Interviewer: The target is dihydrolipoamide acyltransferase from Betaproteobacteria, possibly a single domain of it: MSRIVEVRIPKFPECWDSCGNCANGEVVVDDVLVLPGDRVEREDNLIVLETGKVALDIPTPSDGRVVELHVAAGDAVNEGQLILTLEIA

The starting nanobody, numbered sequentially along its chain, is: QVQLVESGGGLVQAGGSLRLSCAASGFTISGYIPAWYRQAPGKEREWVAAINEKKGIIKYADSVKGRFTISRDNAKNTVYLQMNSLKPEDTAVYYCYVVYSGPYWGQGTQVTVSA

Computed backbone of the complex, before any changes:
């Protein structure tokens, strides 16, 4: 029996918190690496964030299949914001 | 104002073809990942197809592979779903979907496939 879980922007280490709110260095989605229907395994990357100083890959927390995307390249994002939904077993 | 408007649905006999259109307004759809979903009566909405133009990747649900083709016309800011070899089980309301600074759904277009 499958269920739908939400994958959200994680709380980042203190460096990211201090850097992610720069006026021209907002945390934005640089790339979306998956499509609906993709099978992903834990540690596979879902999106790339641009923090103004570094590009960060955000991995899936669990195995599953991508159902709906909720962010797009160019979106400014905050901690806890929904990235996508997964169907897990 | 961001809108997605589907068209092209209708009644068709099994084995027939339809082409759905999703016209986007208020933003340029080519920079994003539009997708088609469908919902049959009494069933949950299911994903059908998606296109990532930036990466040149197209994906289909197993149930429609080889029969449906997603494409786009950037000059018209429009995404298409060509549906061939239609079966009665393809009967559903078809929705266009995109994330552009938040999720947007079209109003849906009914596709009915008779035996």
């Amino acid at each position: 029996m499958s269920r739908i879980v939400e994958v959200r922007i994680p709380k980042f280490p203190e460096c990211w918190d201090s850097c992610g709110n720069c006026a021209n260095g907002e945390v934005v989605v640089d790339d979306v690496l998956v499509l609906p229907g993709d099978r992903v395994e834990r540690e596979d990357n879902l999106i790339v964030l641009e923090t103004g100083k570094v590009a960060l890959d955000i991995p899936t927390p669990s195995d599953g299949r991508v159902v709906e995307l909720h962010v797009a390249a160019g979106d400014a994002v905050n901690e806890g914001q929904l990235i996508l939904t997964l169907e897990i077993a | 104002q961001v809108q997605l408007v589907e068209s092209g649905g209708g009644l068709v006999q099994a084995g027939g073809s339809l082409r759905l259109s999703c016209a986007a307004s208020g933003f340029t759809i080519s920079g994003y990942i539009p997708a088609w979903y469908r919902q049959a009566p009494g069933k949950e909405r299911e994903w059908v197809a998606a296109i990532n133009e930036k990466k040149g990747i197209i994906k289909y649900a197993d149930s429609v592979k080889g029969r449906f083709t997603i494409s786009r016309d950037n000059a018209k800011n429009t995404v298409y779903l060509q549906m061939n070899s239609l079966k009665p089980e393809d009967t559903a309301v078809y929705y266009c979907y995109v994330v552009y600074s938040g999720p947007y759904w079209g109003q849906g277009t009914q596709v009915t496939v008779s035996a």

Designer: The structures are all computed, so every effect on binding is a prediction rather than a measurement.

Interviewer: Imagine a mutant that differs from the starting nanobody, our first baseline, only by p.Lys54Tyr. How would its affinity compare?

Designer: It is predicted to be lower. The binder's Lys54, in CDR2, forms a salt bridge with the target's Asp31, and with tyrosine there the complex cannot be modelled reliably. A neutral ring cannot pair charges with aspartate, which may explain the loss. The baseline stays.

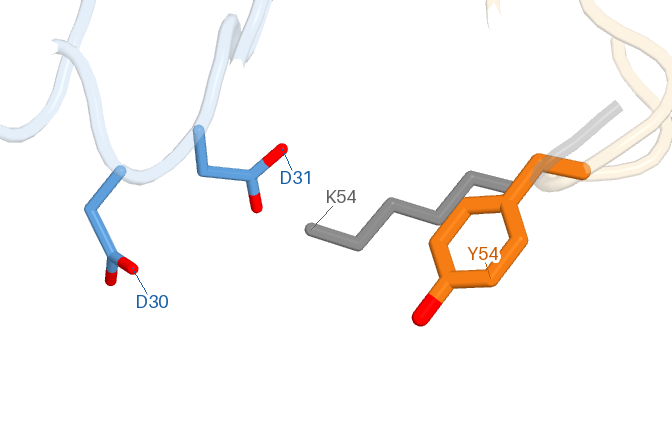
The p.Lys54Tyr site near the target's Asp30 and Asp31, with the old side chain gray, the new one orange and target residues blue. Throughout, dashed lines are the polar contacts of just the one model drawn; the text goes by what most predictions agree on, which may be fewer bonds.

Interviewer: Does a mutant combining p.Lys54Ser, p.Val99Leu and p.Ser101Gly show enhanced affinity?

Designer: No, predicted affinity is greatly diminished, and no dependable binding arrangement emerges. Besides removing the lysine that pairs with Asp31, this mutant alters CDR3, where Val99 rests against the target's Leu69, His70, Val71 and Ala72, and the backbone of Ser101 hydrogen-bonds to the target's Asp75. Leucine adds bulk and glycine adds flexibility, but this mutant cannot separate their effects. None of the replacements is kept.

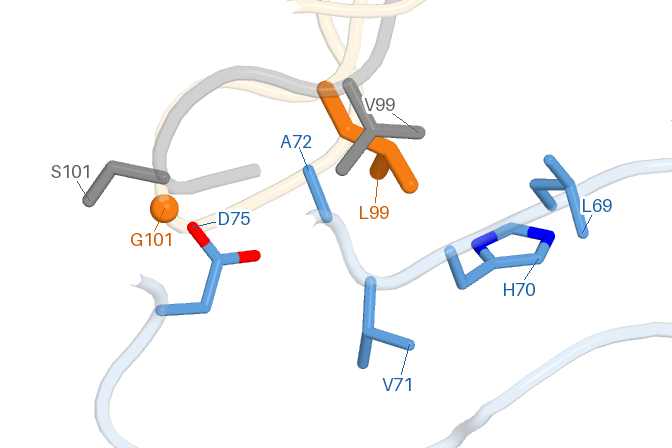
Replacements p.Val99Leu and p.Ser101Gly beside the target's Leu69 to Ala72 and Asp75.

Interviewer: In what direction, if any, would p.Ser101Arg move binding?

Designer: Upward, by prediction, and this becomes the baseline. The contacts don't explain it: the backbone hydrogen bond to the target's Asp75 disappears, and arginine only grazes that residue. A positive charge near an acidic surface might help at a distance, but that is conjecture.

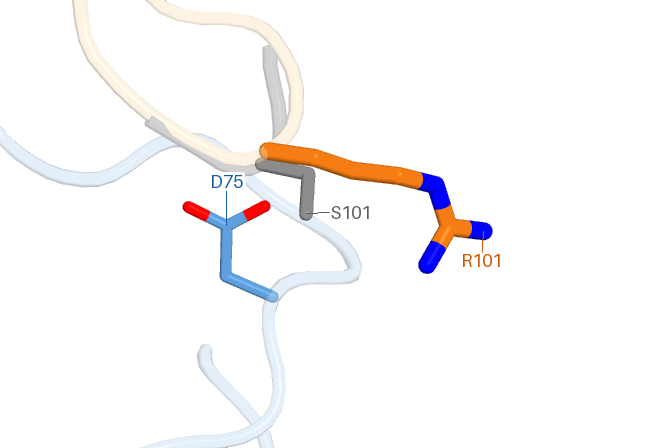
Replacement p.Ser101Arg next to the target's Asp75.

Interviewer: Take that baseline and add only p.Val99Leu. How does affinity compare?

Designer: It is predicted to be far lower, with no trustworthy model of the complex. Valine is compact and branches close to the backbone, which seems to suit the target's stretch from Leu69 to Ala72. Leucine is also hydrophobic but reaches farther, probably too far. Valine stays, and this replacement alone could account for the earlier triple mutant's decline.

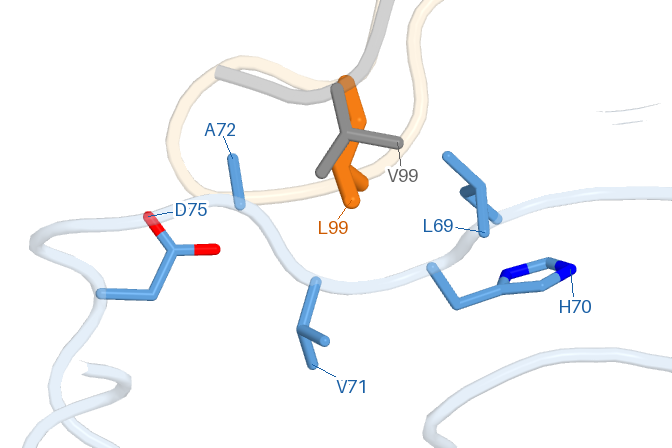
Replacement p.Val99Leu facing the target's Leu69 to Ala72 and Asp75.

Interviewer: Does p.Tyr97His enhance affinity over the baseline?

Designer: No, the computed affinity is diminished. The binder's Tyr97, in CDR3, hydrogen-bonds to the backbone of the target's Leu69, whereas histidine hardly makes contact there. It can form hydrogen bonds too, but is probably too short to reach this one. The baseline is unchanged.

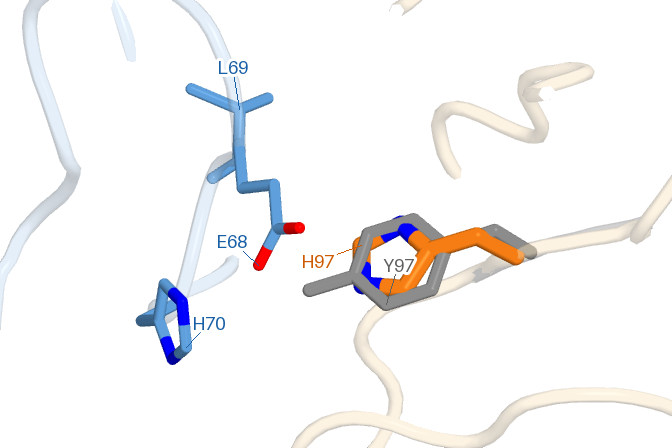
Replacement p.Tyr97His beside the target's Glu68, Leu69 and His70.

Interviewer: Which way would p.Tyr32Phe, p.Ile33Val and p.Lys55Tyr together move binding?

Designer: Sharply downward in the prediction, which finds no convincing placement for the binder. In the baseline's CDR1, Tyr32 lies against the target's Ala72, and Ile33 meets its hydrophobic Val32, Leu35 and Leu69. In CDR2, Lys55 forms a salt bridge with the target's Asp31. Shrinking the isoleucine or removing the charge could each be costly, but I can't assign blame from this combination. It is dropped.

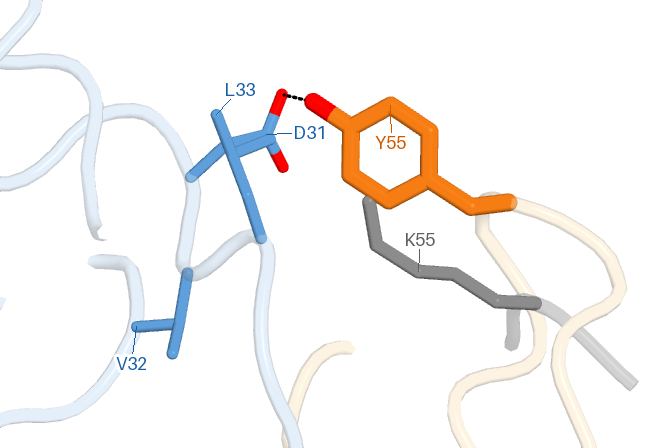
Replacement p.Lys55Tyr near the target's Asp31, Val32 and Leu33.

Interviewer: Imagine instead p.Tyr32Phe with p.Ile57Leu and p.Tyr97Arg. How would that compare?

Designer: Predicted affinity is higher, and all three enter the baseline. Phe32 still lies against the target's Ala72, so that contact needs no hydroxyl. In CDR2, Leu57 only brushes the target's Leu35, where isoleucine sat more closely. Arg97 preserves the hydrogen bond to the Leu69 backbone, lies along the target's Glu68 and forms a salt bridge with it, while the binder's Trp105 loses contact with that glutamate. The salt bridge is a tempting explanation, but the gain belongs to the set.

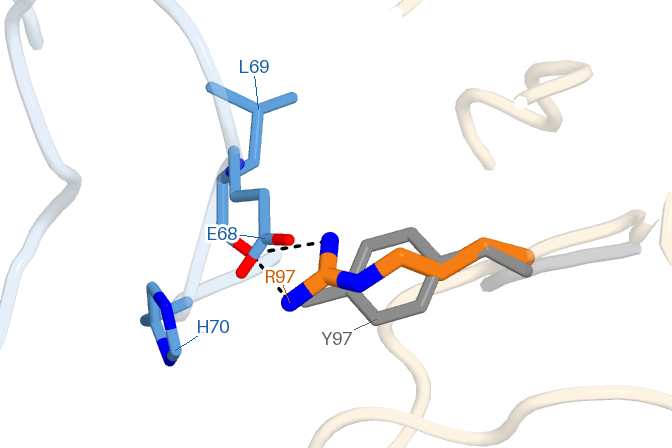
Replacement p.Tyr97Arg alongside the target's Glu68, Leu69 and His70.

Interviewer: Does p.Ile33Val on its own enhance affinity?

Designer: No, it greatly diminishes predicted affinity, so isoleucine stays. Valine still meets the target's Leu35 and Leu69 but no longer reaches the target's Val32. It is just one methylene smaller, which suggests that this hydrophobic patch needs to be filled closely. The same shortfall may have hurt the earlier combination containing it.

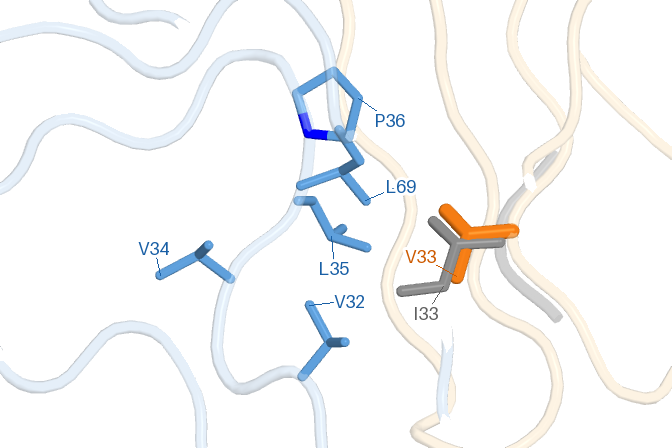
Replacement p.Ile33Val among the target's Val32, Leu35 and Leu69.

Interviewer: In what direction would p.Lys59Asn move binding?

Designer: Upward, according to the prediction, making it the new baseline. Lys59, in CDR2, contacts the target's Gly37 and forms a salt bridge with its Asp38. Asparagine gives up the charge but hydrogen-bonds to both Asp38 and the backbone of Pro36, while nestling against Leu35 and Gly37. Elsewhere, the binder's framework Tyr37 gains contact with the target's Val67, and its Ile33 and Asn52 ease away from Leu35. A short amide seems to fit this loop better than a long, flexible lysine.

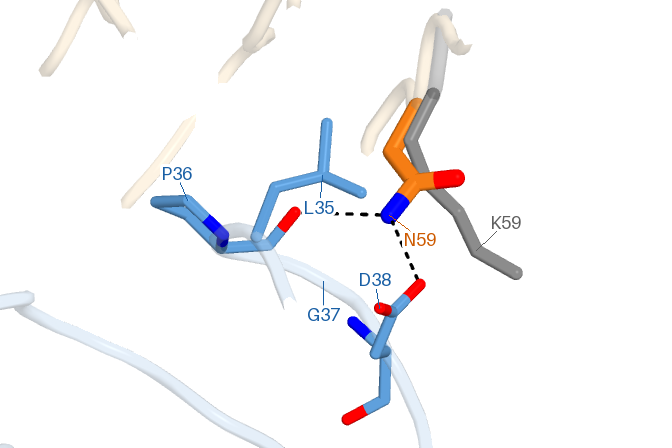
Replacement p.Lys59Asn against the target's Leu35, Pro36, Gly37 and Asp38.

Interviewer: Suppose the only difference from this baseline is p.Val99Met. How does affinity compare?

Designer: It is predicted to be far lower, and the binder's position becomes uncertain. Methionine is flexible, yet like leucine it is longer than valine. Together they suggest little spare room against the target's Leu69 to Ala72. Val99 remains.

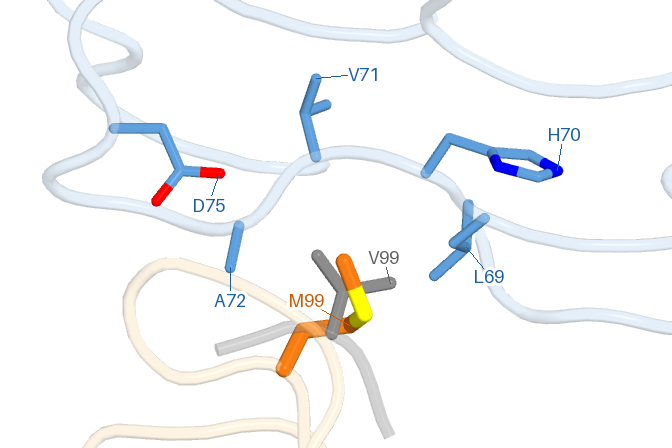
Replacement p.Val99Met facing the target's Leu69 to Ala72 and Asp75.

Interviewer: Does the p.Asn59Phe mutant show enhanced affinity?

Designer: No, predicted affinity is greatly diminished, with no reliable complex to inspect. Phenylalanine's side chain cannot supply asparagine's hydrogen bonds to the target's Pro36 and Asp38, and its ring may crowd the loop. Asparagine is retained.

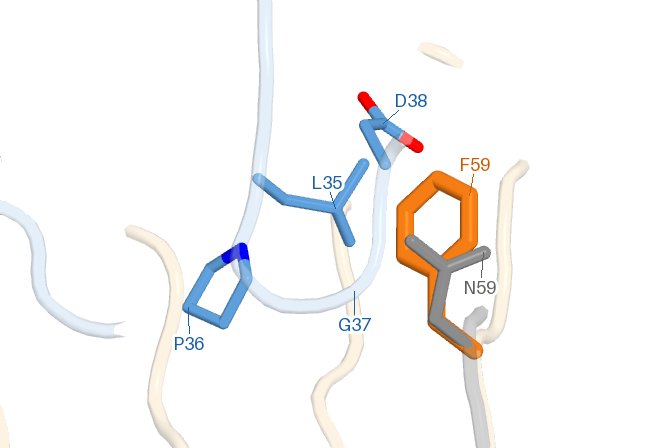
Replacement p.Asn59Phe, overlaid on the baseline's pose, near the target's Leu35 to Asp38.

Interviewer: Which way, if any, would p.Ala35Trp move binding?

Designer: Steeply downward in the modelling, which yields no credible pose. The binder's Ala35, at the edge of CDR1, makes only glancing contact with the target's Pro36. Light contact need not mean free space, and tryptophan probably collides with the target or with its own neighbours. Alanine stays.

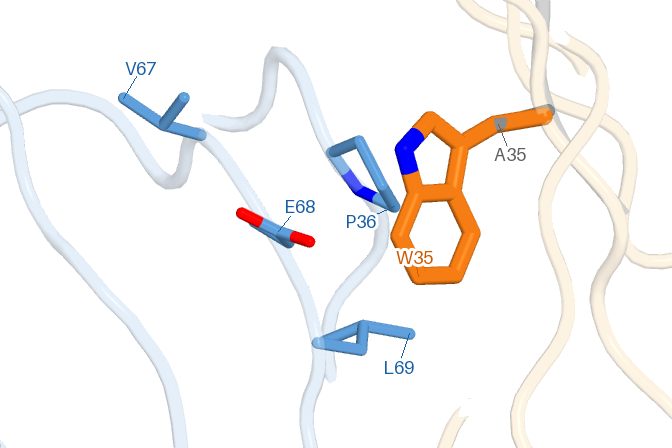
Replacement p.Ala35Trp near the target's Pro36, Val67, Glu68 and Leu69.

Interviewer: Imagine a version differing only by p.Asn59Ser. How would its affinity compare?

Designer: Lower, by prediction, so the baseline holds. Serine keeps the contact with the target's Leu35 and the hydrogen bond to the Pro36 backbone, but loses Gly37 and Asp38. The binder's Ile33 regains Leu35, while its Tyr37 loses its close fit against Val67. Serine seems suitably polar but too short to span the loop.

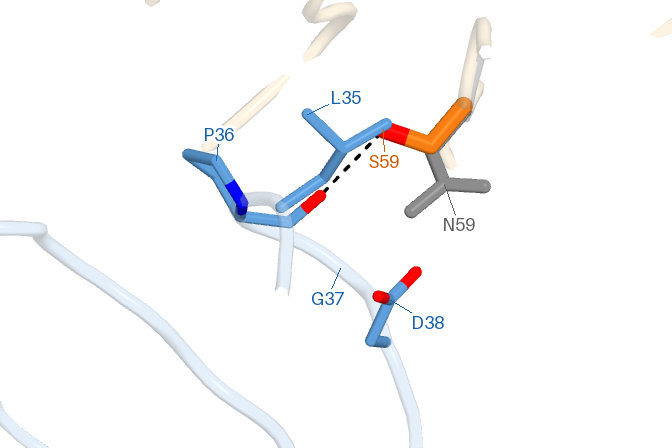
Replacement p.Asn59Ser against the target's Leu35, Pro36, Gly37 and Asp38.

Interviewer: Does combining p.Ile33Leu, p.Asn59Val and p.Arg101Lys enhance affinity?

Designer: No, the computed affinity is much diminished and the pose is unresolved. Leucine moves the branch of a side chain that fits against the target's Val32 and Leu69. Valine removes the amide that bonds to Pro36 and Asp38, and lysine keeps the positive charge near Asp75. Earlier mutants make positions 33 and 59 the likelier culprits, though neither is isolated here. None is carried forward.

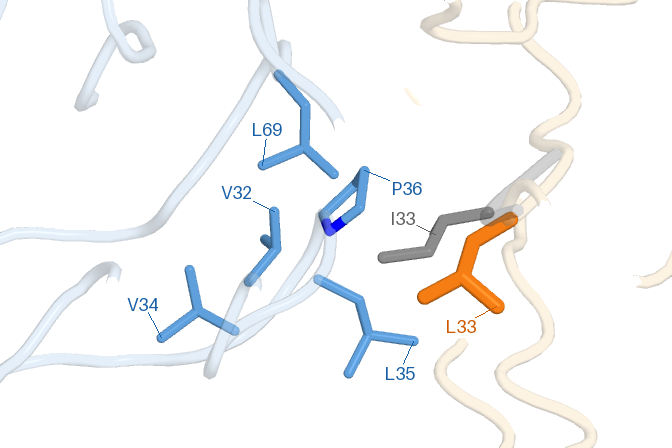
Replacement p.Ile33Leu, overlaid on the baseline's pose, among the target's Val32, Leu35 and Leu69.

Interviewer: In what direction would p.Phe32Ala, p.Ala50Val and p.Asn52Val move binding?

Designer: Far downward, in a prediction that settles on no clear complex, so the baseline stands. Alanine at 32 removes the ring that covers the target's Ala72. In CDR2, valine enlarges Ala50, which already sits against the target's Pro36, and replaces the polar Asn52, which only skims Leu35. Lost contact and crowding are both plausible, and I can't separate them.

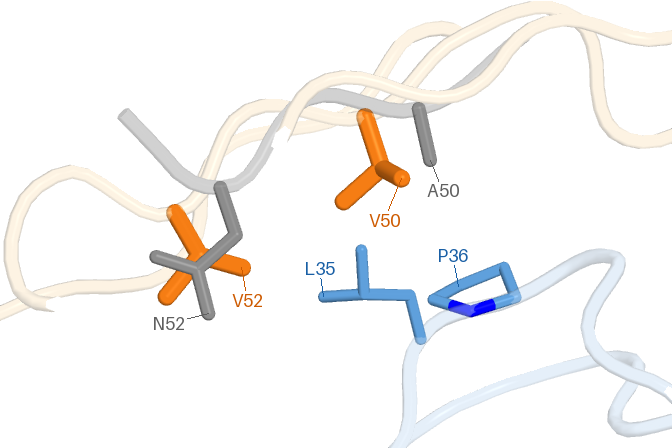
Replacements p.Ala50Val and p.Asn52Val beside the target's Leu35 and Pro36.

Interviewer: Imagine the baseline with only p.Arg97Tyr. How would affinity compare?

Designer: Predicted affinity is roughly unchanged, and arginine stays. Tyrosine loses the salt bridge with the target's Glu68, but still lies against it and hydrogen-bonds to the Leu69 backbone. The binder's Trp105 regains Glu68, and its Ile33 regains Leu35, which may compensate. So the salt bridge looks dispensable here, and it is a doubtful explanation for the earlier triple mutant's gain. What arginine and tyrosine share, and histidine lacks, is the bond to Leu69.

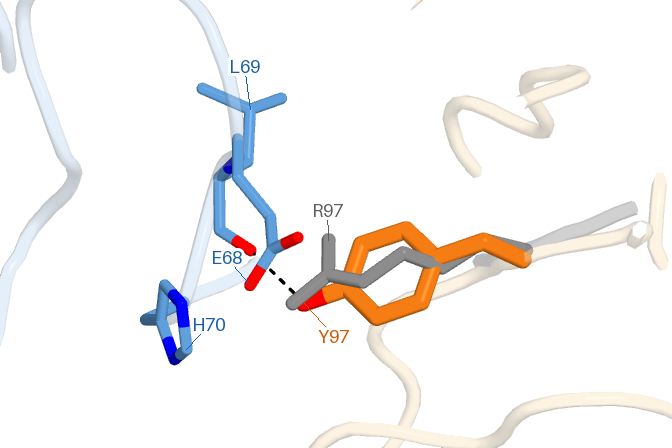
Replacement p.Arg97Tyr alongside the target's Glu68, Leu69 and His70.

Interviewer: Which design comes out best overall?

Designer: The one carrying p.Tyr32Phe, p.Ile57Leu, p.Lys59Asn, p.Tyr97Arg and p.Ser101Arg. Its interface is modelled with confidence, and it is predicted to bind far better than the starting nanobody.

Its sequence is: QVQLVESGGGLVQAGGSLRLSCAASGFTISGFIPAWYRQAPGKEREWVAAINEKKGLINYADSVKGRFTISRDNAKNTVYLQMNSLKPEDTAVYYCRVVYRGPYWGQGTQVTVSA

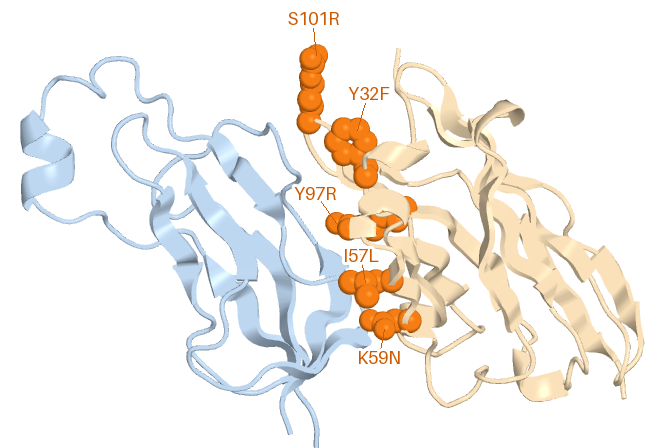
The whole final complex, with the target pale blue, the binder pale orange and the side chains that differ from the start as orange spheres.

Interviewer: What does this target want from a binder?

Designer: The predictions favor a closely sized hydrophobic centre, with the binder's Ile33 against the target's Val32 and Leu69, and its Val99 against Leu69 to Ala72. Around that, they favor an asparagine at 59 bonding to the target's Pro36 and Asp38, and a long hydrogen-bond donor at 97, arginine or tyrosine, reaching the Leu69 backbone. Arginine at 101 and the lysines near the target's Asp31 suggest that positive charge suits the rim, though only Lys55 keeps that salt bridge in the final model.

The best design also has an aromatic ring at 32 over the target's Ala72, Leu57 on Leu35, Trp47 and Ala50 on Pro36, and Tyr37 bonded to the Val67 backbone, but none of these is tested alone. The predictions argue against lengthening 99, shortening 33, putting a large ring at 35 or 59, trading Lys54 for tyrosine, or using side chains too short to make the hydrogen bonds at 59 and 97.